User: The target is a bacterial PIN domain-containing protein.

Target sequence: MNHTPYPVVLDACVLYPSFLRDLLIRLGLTGLYQPKWSAIIENEWQRHLLANRTDLTEDQIQRTAMLMNKAVPDAMVTGFEPLIDSIDLPDVDDRHVAAAAVRSNAEIIVTFNLKDFLAPALDAFGIEALHPDDFG

Starting nanobody: DVQLVESGGGVVQPGGSLRLSCVASGYTVSSLLMGWYRQAPGKEREKVAHIDNGGNTEYADSAKGRFTISRDESKNTVYLQMNSLRPEDTAAYYCRALKFSSDNEYWGQGTLVTVSS

Backbone model:
Amino acid sequence: MNHTPYPVVLDACVLYPSFLRDLLIRLGLTGLYQPKWSAIIENEWQRHLLANRTDLTEDQIQRTAMLMNKAVPDAMVTGFEPLIDSIDLPDVDDRHVAAAAVRSNAEIIVTFNLKDFLAPALDAFGIEALHPDDFG
Amino acid sequence: DVQLVESGGGVVQPGGSLRLSCVASGYTVSSLLMGWYRQAPGKEREKVAHIDNGGNTEYADSAKGRFTISRDESKNTVYLQMNSLRPEDTAAYYCRALKFSSDNEYWGQGTLVTVSS
């Protein structure tokens, strides 16, 4: 009973689609895992929604982020920024996701971008990237 | 390092149909924000349809009810099915992919669609 659910970092690309976001959060609320994200991850999916969804307003997007953090109050990872430059990933813009995983002791990153997270450096931290189909 | 190749354009009569294909390489289509744009002579490039990572679609008002965007992950391809074509649909059609985390934007070379009698 006192087992802490497994922390899992949710990449911005799996939080961008509303159906998948809602599913992943509902699964975390059942206690199957601890969802984790960061301010940088939030900024990425919010920015892309605002730029690409003409039917959504900034207020609607901000309200969505507020409700996510209210539903999962322990999800926000902070203090990972000093780790970013030490993570050797093919795309420097993905390093913050792995840094958040290290900081939160997550062993799984859920993402569509598996090629970007196949670096040996992630193996050294015991972190695995999974497609959302393989996670659920 | 995403490469996009469009195909399926051509000349059709009003009321006809075409299916455009965009084959991606370098990344899977479900890891990209994919869309179709078009540019008619003398006009600005405009959005036609988008499909997101989770399969949600969005259409420009001019395309709703007539065009359908879809994807086939096994062929790493995004399609635009265009039905009930009109002369005002005449344009060069471009596939666009956006790599999510890096804001990198990739465009194909385009495929020409001409709707005329």

All structures here, and all verdicts on whether binding rises, falls or holds, are computed rather than measured.

Numbering each chain sequentially, what happens on mutating the binder's phenylalanine 100 to threonine? This CDR3 ring packs against the target's Ala12, Cys13, Tyr16 and His48.

Reply: The candidate is inferior by the score, and no reliable pose emerges. Threonine is probably too small to fill the ring's place.

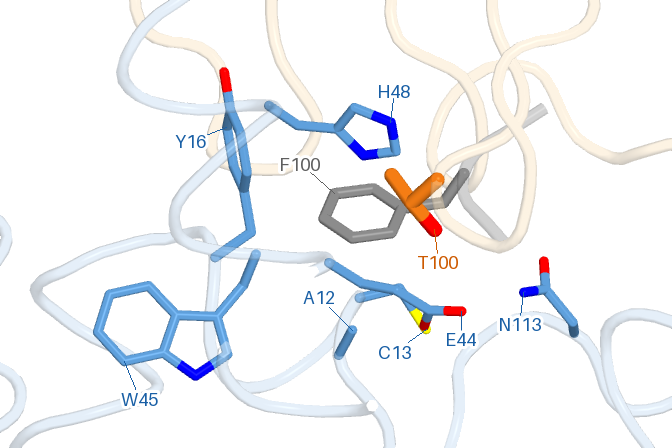
Phenylalanine 100 to threonine near Cys13, Tyr16 and His48, with the old side chain gray, the new orange and target residues blue. In every panel, a dashed line is a polar contact in that particular model; the text follows the consensus of the predictions, so the two can differ.

User: What about asparagine 53 to proline, in CDR2? The asparagine rests against target Phe112.

Reply: By the score this is far superior, and it becomes the parent sequence. Proline keeps Phe112 and adds target Pro17, while binder Lys99 gains a salt bridge to target Asp93. A rigid, nonpolar ring likely suits this hydrophobic patch and may steady the loop.

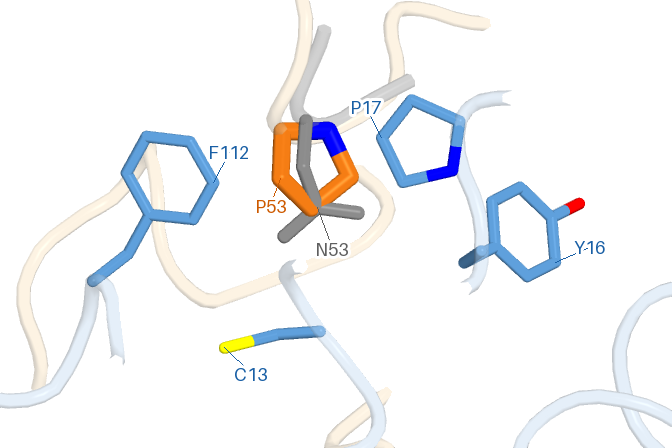
Asparagine 53 to proline, with Pro17 and Phe112.

User: And glutamate 58 to serine? In this parent, the glutamate just sits near the target's similarly charged Asp55.

Reply: It scores as inferior. Serine makes no lasting contact. Removing a repulsion might be expected to help, so the contacts don't explain this.

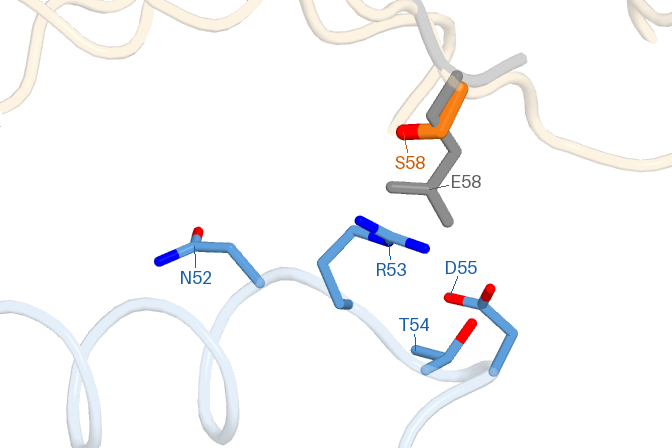
Glutamate 58 to serine, with Arg53, Thr54 and Asp55.

User: Suppose we mutate lysine 99 to arginine and phenylalanine 100 to tryptophan. The lysine pairs with target Asp91 and Asp93, and the ring contacts Cys13, Tyr16 and His48.

Reply: That candidate is far inferior by the score. Tryptophan keeps the ring's partners, but arginine holds only Asp91, and binder Tyr27 and Ser102 lose contacts. Extra bulk may shift the loops, though neither mutation can be blamed alone.

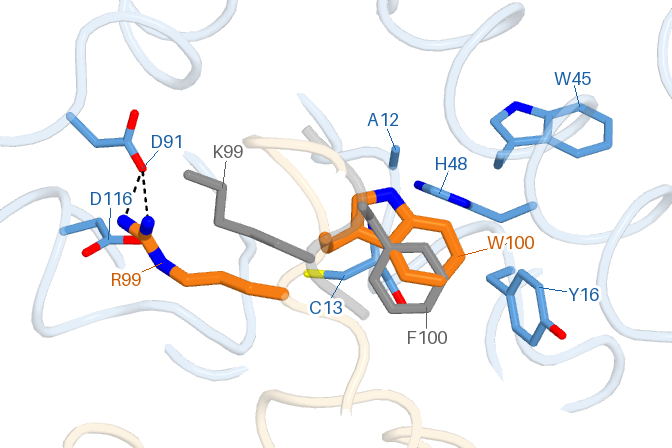
Lysine 99 to arginine and phenylalanine 100 to tryptophan, with Tyr16, His48 and Asp91.

User: How does tyrosine 27 to arginine fare? This CDR1 tyrosine hydrogen-bonds to target Asp91 and lies against Asn113.

Reply: It is superior by the score and is carried forward. Arginine retains Asn113 and forms salt bridges with Asp91, Asp94 and Asp116. Its positive charge plausibly complements this acidic cluster.

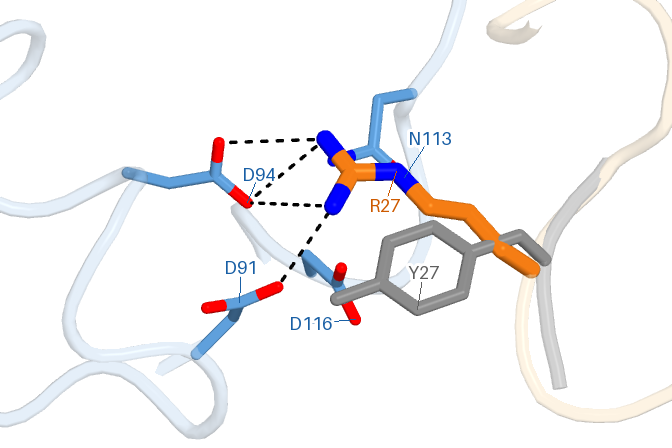
Tyrosine 27 to arginine, with Asp91, Asp94 and Asp116.

User: What of serine 31 to alanine with asparagine 56 to glutamate? The serine contacts target Phe112 and Asn113, while the asparagine only grazes Pro17.

Reply: The score rates the pair superior, and both join the parent sequence. Alanine keeps serine's partners. Glutamate lies against Pro17 and hydrogen-bonds to Ser18 and the backbone of Ser18 and Phe19. Carboxylates suit exposed backbone amides, which may explain the gain, although the mutations aren't separated.

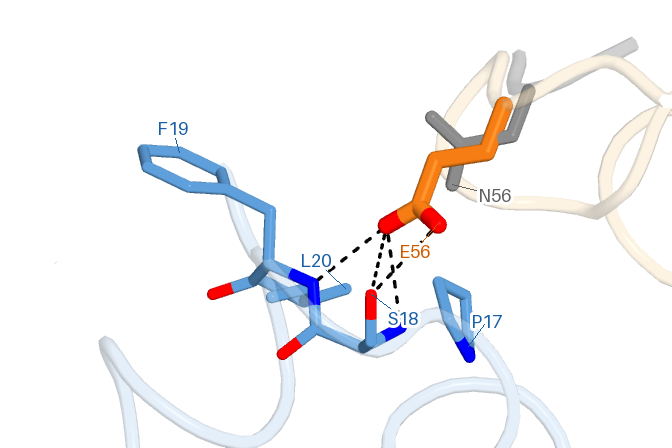
Asparagine 56 to glutamate, with Pro17, Ser18 and Phe19.

User: Consider arginine 27 to glycine with leucine 98 to tyrosine. The arginine binds the target's aspartate cluster, and the leucine leans on His48.

Reply: The result is far inferior by the score. Tyrosine still meets His48, but glycine holds nothing, and binder Lys99 loses target Asp93. The missing salt bridges are a likely cause, though tyrosine may contribute.

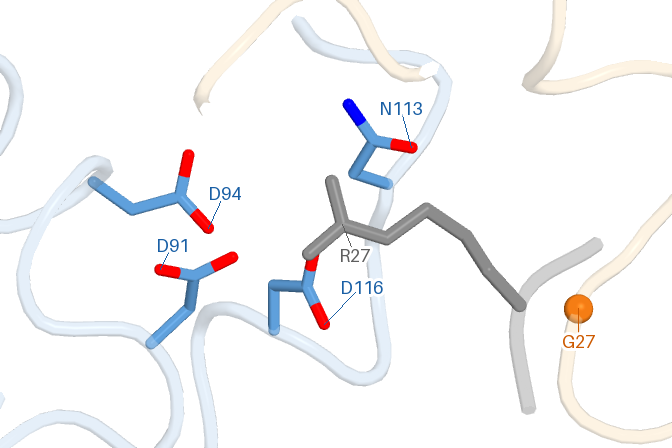
Arginine 27 to glycine, with Asp91, Asp94 and Asp116.

User: And serine 101 to tyrosine? The serine touches target Asp93 and hydrogen-bonds to Asp94.

Reply: The score is essentially unchanged, so the parent stays. Tyrosine reaches a broad patch including target Asp11, Ala12, Ile41, Glu44 and His96. However, the Asp94 bond goes, as do some binder contacts with target Asn52 and Arg53, so gains and losses may cancel.

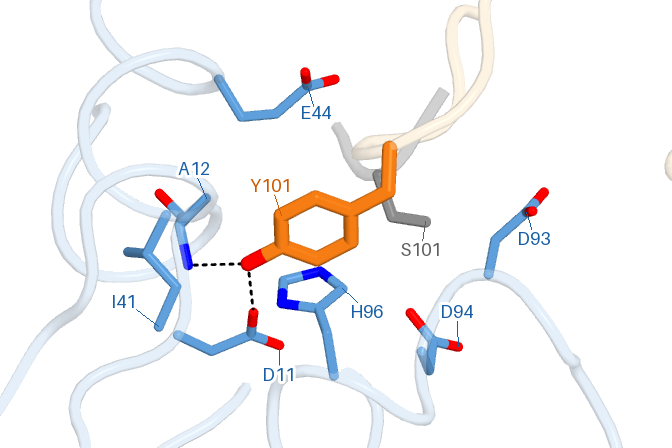
Serine 101 to tyrosine, with Asp11, Glu44 and His96.

User: What about glutamate 58 to tyrosine? The glutamate now forms a salt bridge with target Arg53 and hydrogen-bonds to Thr54, still near Asp55.

Reply: It is comparable by the score and isn't adopted. Tyrosine lies against Arg53 and bonds to Thr54, shedding both the salt bridge and the repulsion. Given the serine result, reach may matter more here than charge.

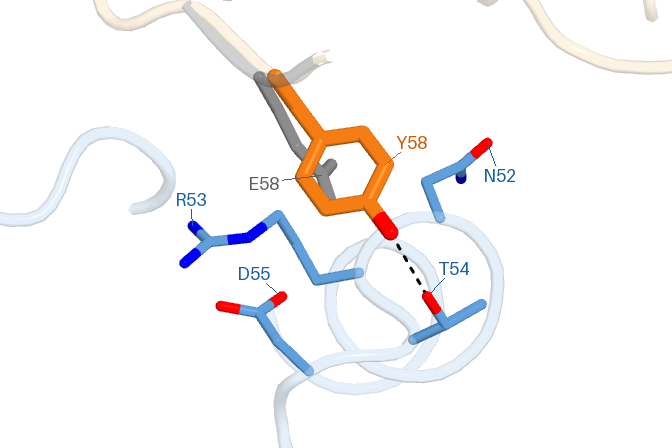
Glutamate 58 to tyrosine, with Arg53, Thr54 and Asp55.

User: What follows from aspartate 52 to phenylalanine? This binder residue sits against the target's Tyr16 and Pro17.

Reply: By the score it is far inferior, with no dependable placement on the target. There may be no room for a ring, or the aspartate may help shape CDR2.

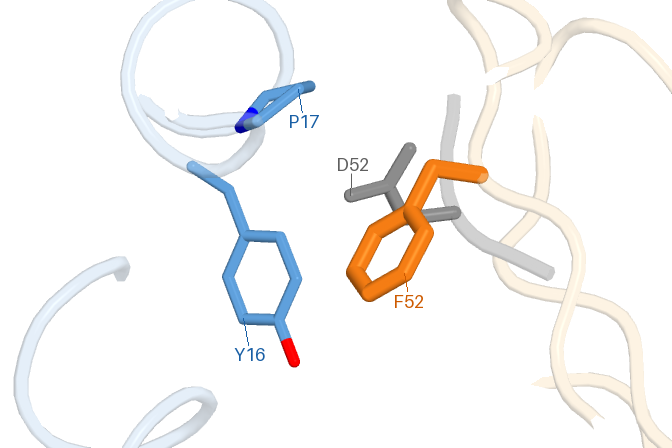
Aspartate 52 to phenylalanine, with Tyr16 and Pro17.

User: Take glutamate 56 to asparagine plus leucine 98 to glutamate. Glutamate 56 bonds to target Ser18 and Phe19, and the leucine contacts His48.

Reply: This candidate ranks as inferior by the score. Asparagine merely brushes Pro17, while Glu98 keeps His48 and hydrogen-bonds to target Asn52. The lost bonds at position 56 could matter, but either mutation might be responsible.

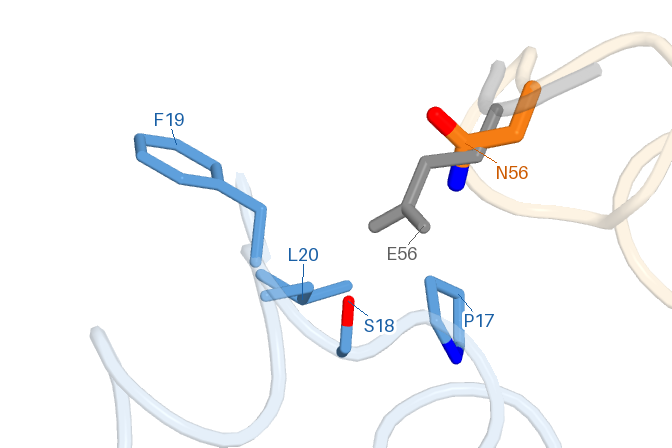
Glutamate 56 to asparagine, with Pro17, Ser18 and Phe19.

User: And leucine 98 to glutamate alone, beside target His48?

Reply: That too is inferior by the score, so it could account for the previous drop. Glutamate hydrogen-bonds to target His48 and Asn52, but those bonds may not repay the cost of stripping water from a charge.

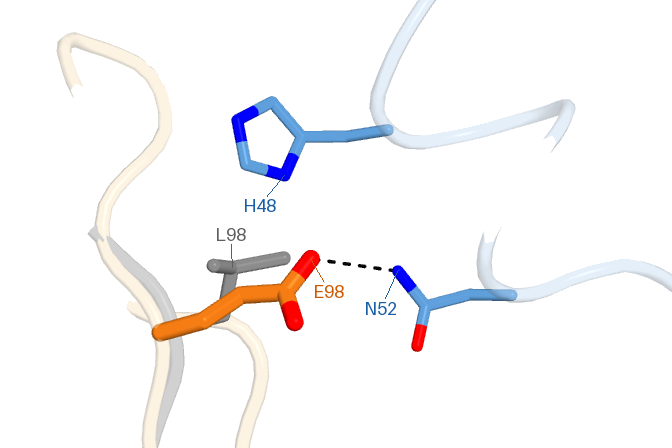
Leucine 98 to glutamate, with His48 and Asn52.

User: How about glycine 54 to glutamate with glutamate 56 to aspartate? The glycine only skims target Pro17 and Phe112, while glutamate 56 holds Ser18 and Phe19.

Reply: The score marks this far inferior. Glu54 meets Pro17, but Asp56 has no stable partner and binder Pro53 loses Pro17. Aspartate may be too short, or replacing glycine may distort the loop.

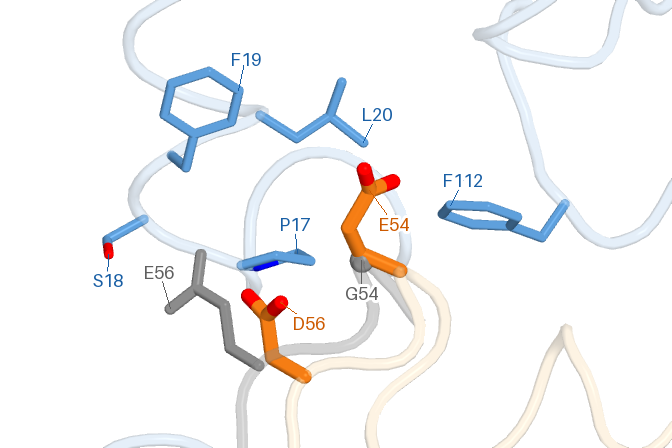
Glycine 54 to glutamate and glutamate 56 to aspartate, with Pro17, Ser18 and Phe112.

User: What about leucine 98 to glycine with lysine 99 to arginine? The leucine touches target His48, and the lysine pairs with Asp91 and Asp93.

Reply: They come out level by the score, and the parent stays. Glycine loses His48, while arginine's backbone bonds to it and its side chain pairs with Asp91 and Asp94. Binder Arg27 gives up Asp94 and Asn113. Contacts seem to be redistributed, and the mutations may offset each other.

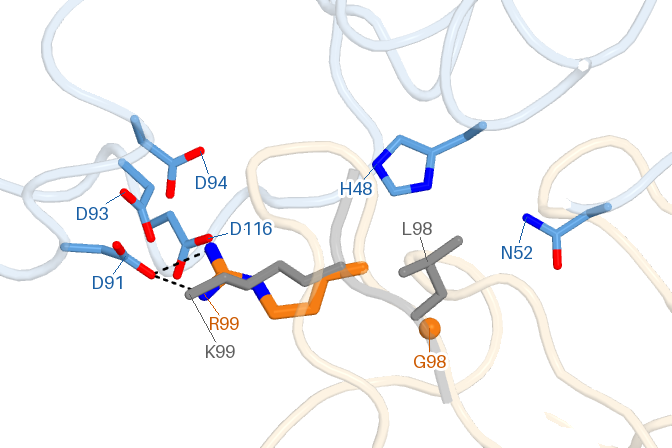
Leucine 98 to glycine and lysine 99 to arginine, with His48, Asp91 and Asp94.

User: And arginine 96 to glutamine? The arginine hydrogen-bonds to target Asn52.

Reply: Glutamine is inferior by the score. It finds no consistent partner, probably because it is too short to reach Asn52.

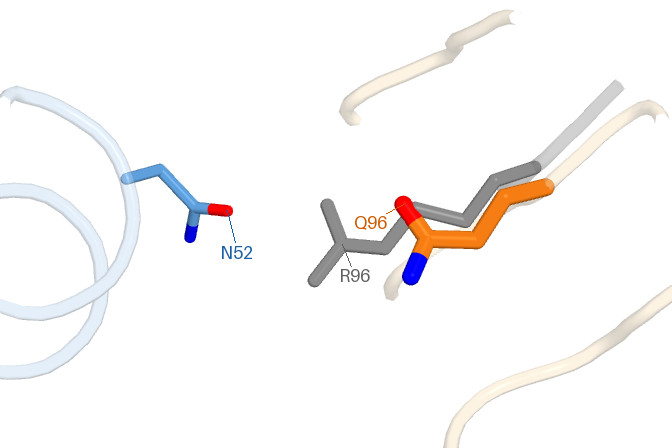
Arginine 96 to glutamine, with Asn52.

User: What does phenylalanine 100 to glycine do? The ring still contacts target Cys13, Tyr16 and His48.

Reply: It is far inferior by the score, and no trustworthy pose is found. Together with threonine, this suggests the ring anchors the interface.

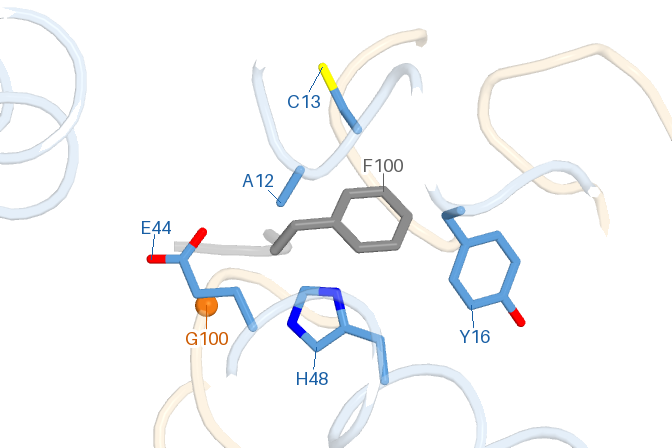
Phenylalanine 100 to glycine, with Cys13, Tyr16 and His48.

User: And aspartate 103 to glutamine? The aspartate forms a salt bridge with target Arg47.

Reply: The score places it as inferior. Neutral glutamine hardly reaches Arg47, so the charge pairing probably matters.

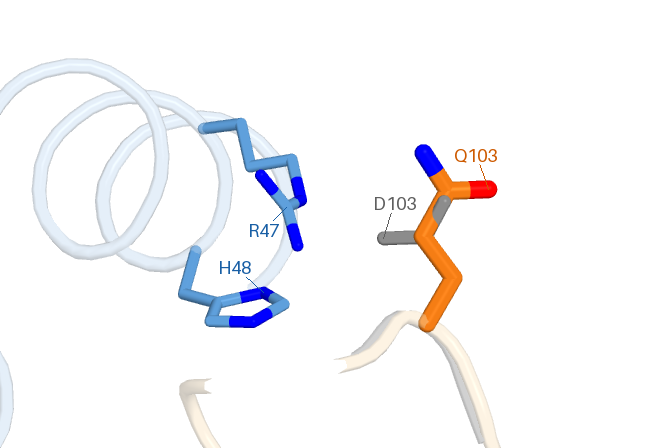
Aspartate 103 to glutamine, with Arg47 and His48.

User: Which design is best overall, and what does this target want?

Reply: The best carries tyrosine 27 to arginine, serine 31 to alanine, asparagine 53 to proline and asparagine 56 to glutamate. It is far superior to the start by the score, with a confidently predicted interface.

Final sequence: DVQLVESGGGVVQPGGSLRLSCVASGRTVSALLMGWYRQAPGKEREKVAHIDPGGETEYADSAKGRFTISRDESKNTVYLQMNSLRPEDTAAYYCRALKFSSDNEYWGQGTLVTVSS

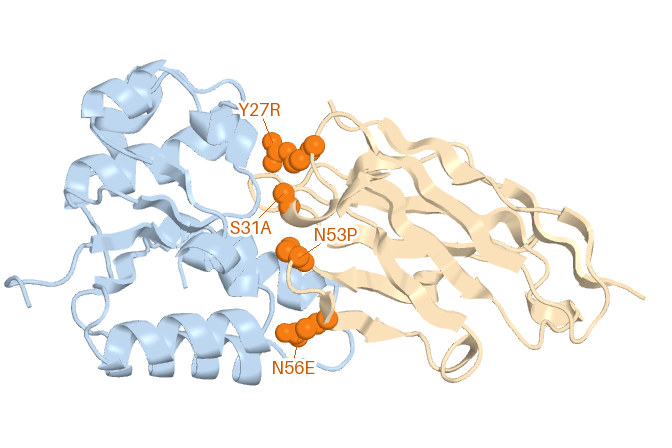
The final complex, with the target pale blue, the binder pale orange and mutated side chains as orange spheres.

The predictions favor a phenylalanine at binder position 100 against target Cys13, Tyr16 and His48, and a proline at 53 against Pro17 and Phe112. They favor positive side chains at 27 and 99 facing the aspartates around target Asp91, a negative one at 103 facing Arg47, and a long arginine at 96 reaching Asn52. Glutamate at 56 appears to suit target Ser18 and Phe19, though it is never changed alone. Position 58 accepts glutamate or tyrosine, and 101 accepts serine or tyrosine.

They disfavor small residues at binder positions 100 and 58, a bulky ring at 52, glutamate at 98 and loss of the charge at 103. Extra contacts alone do not ensure stronger predicted binding.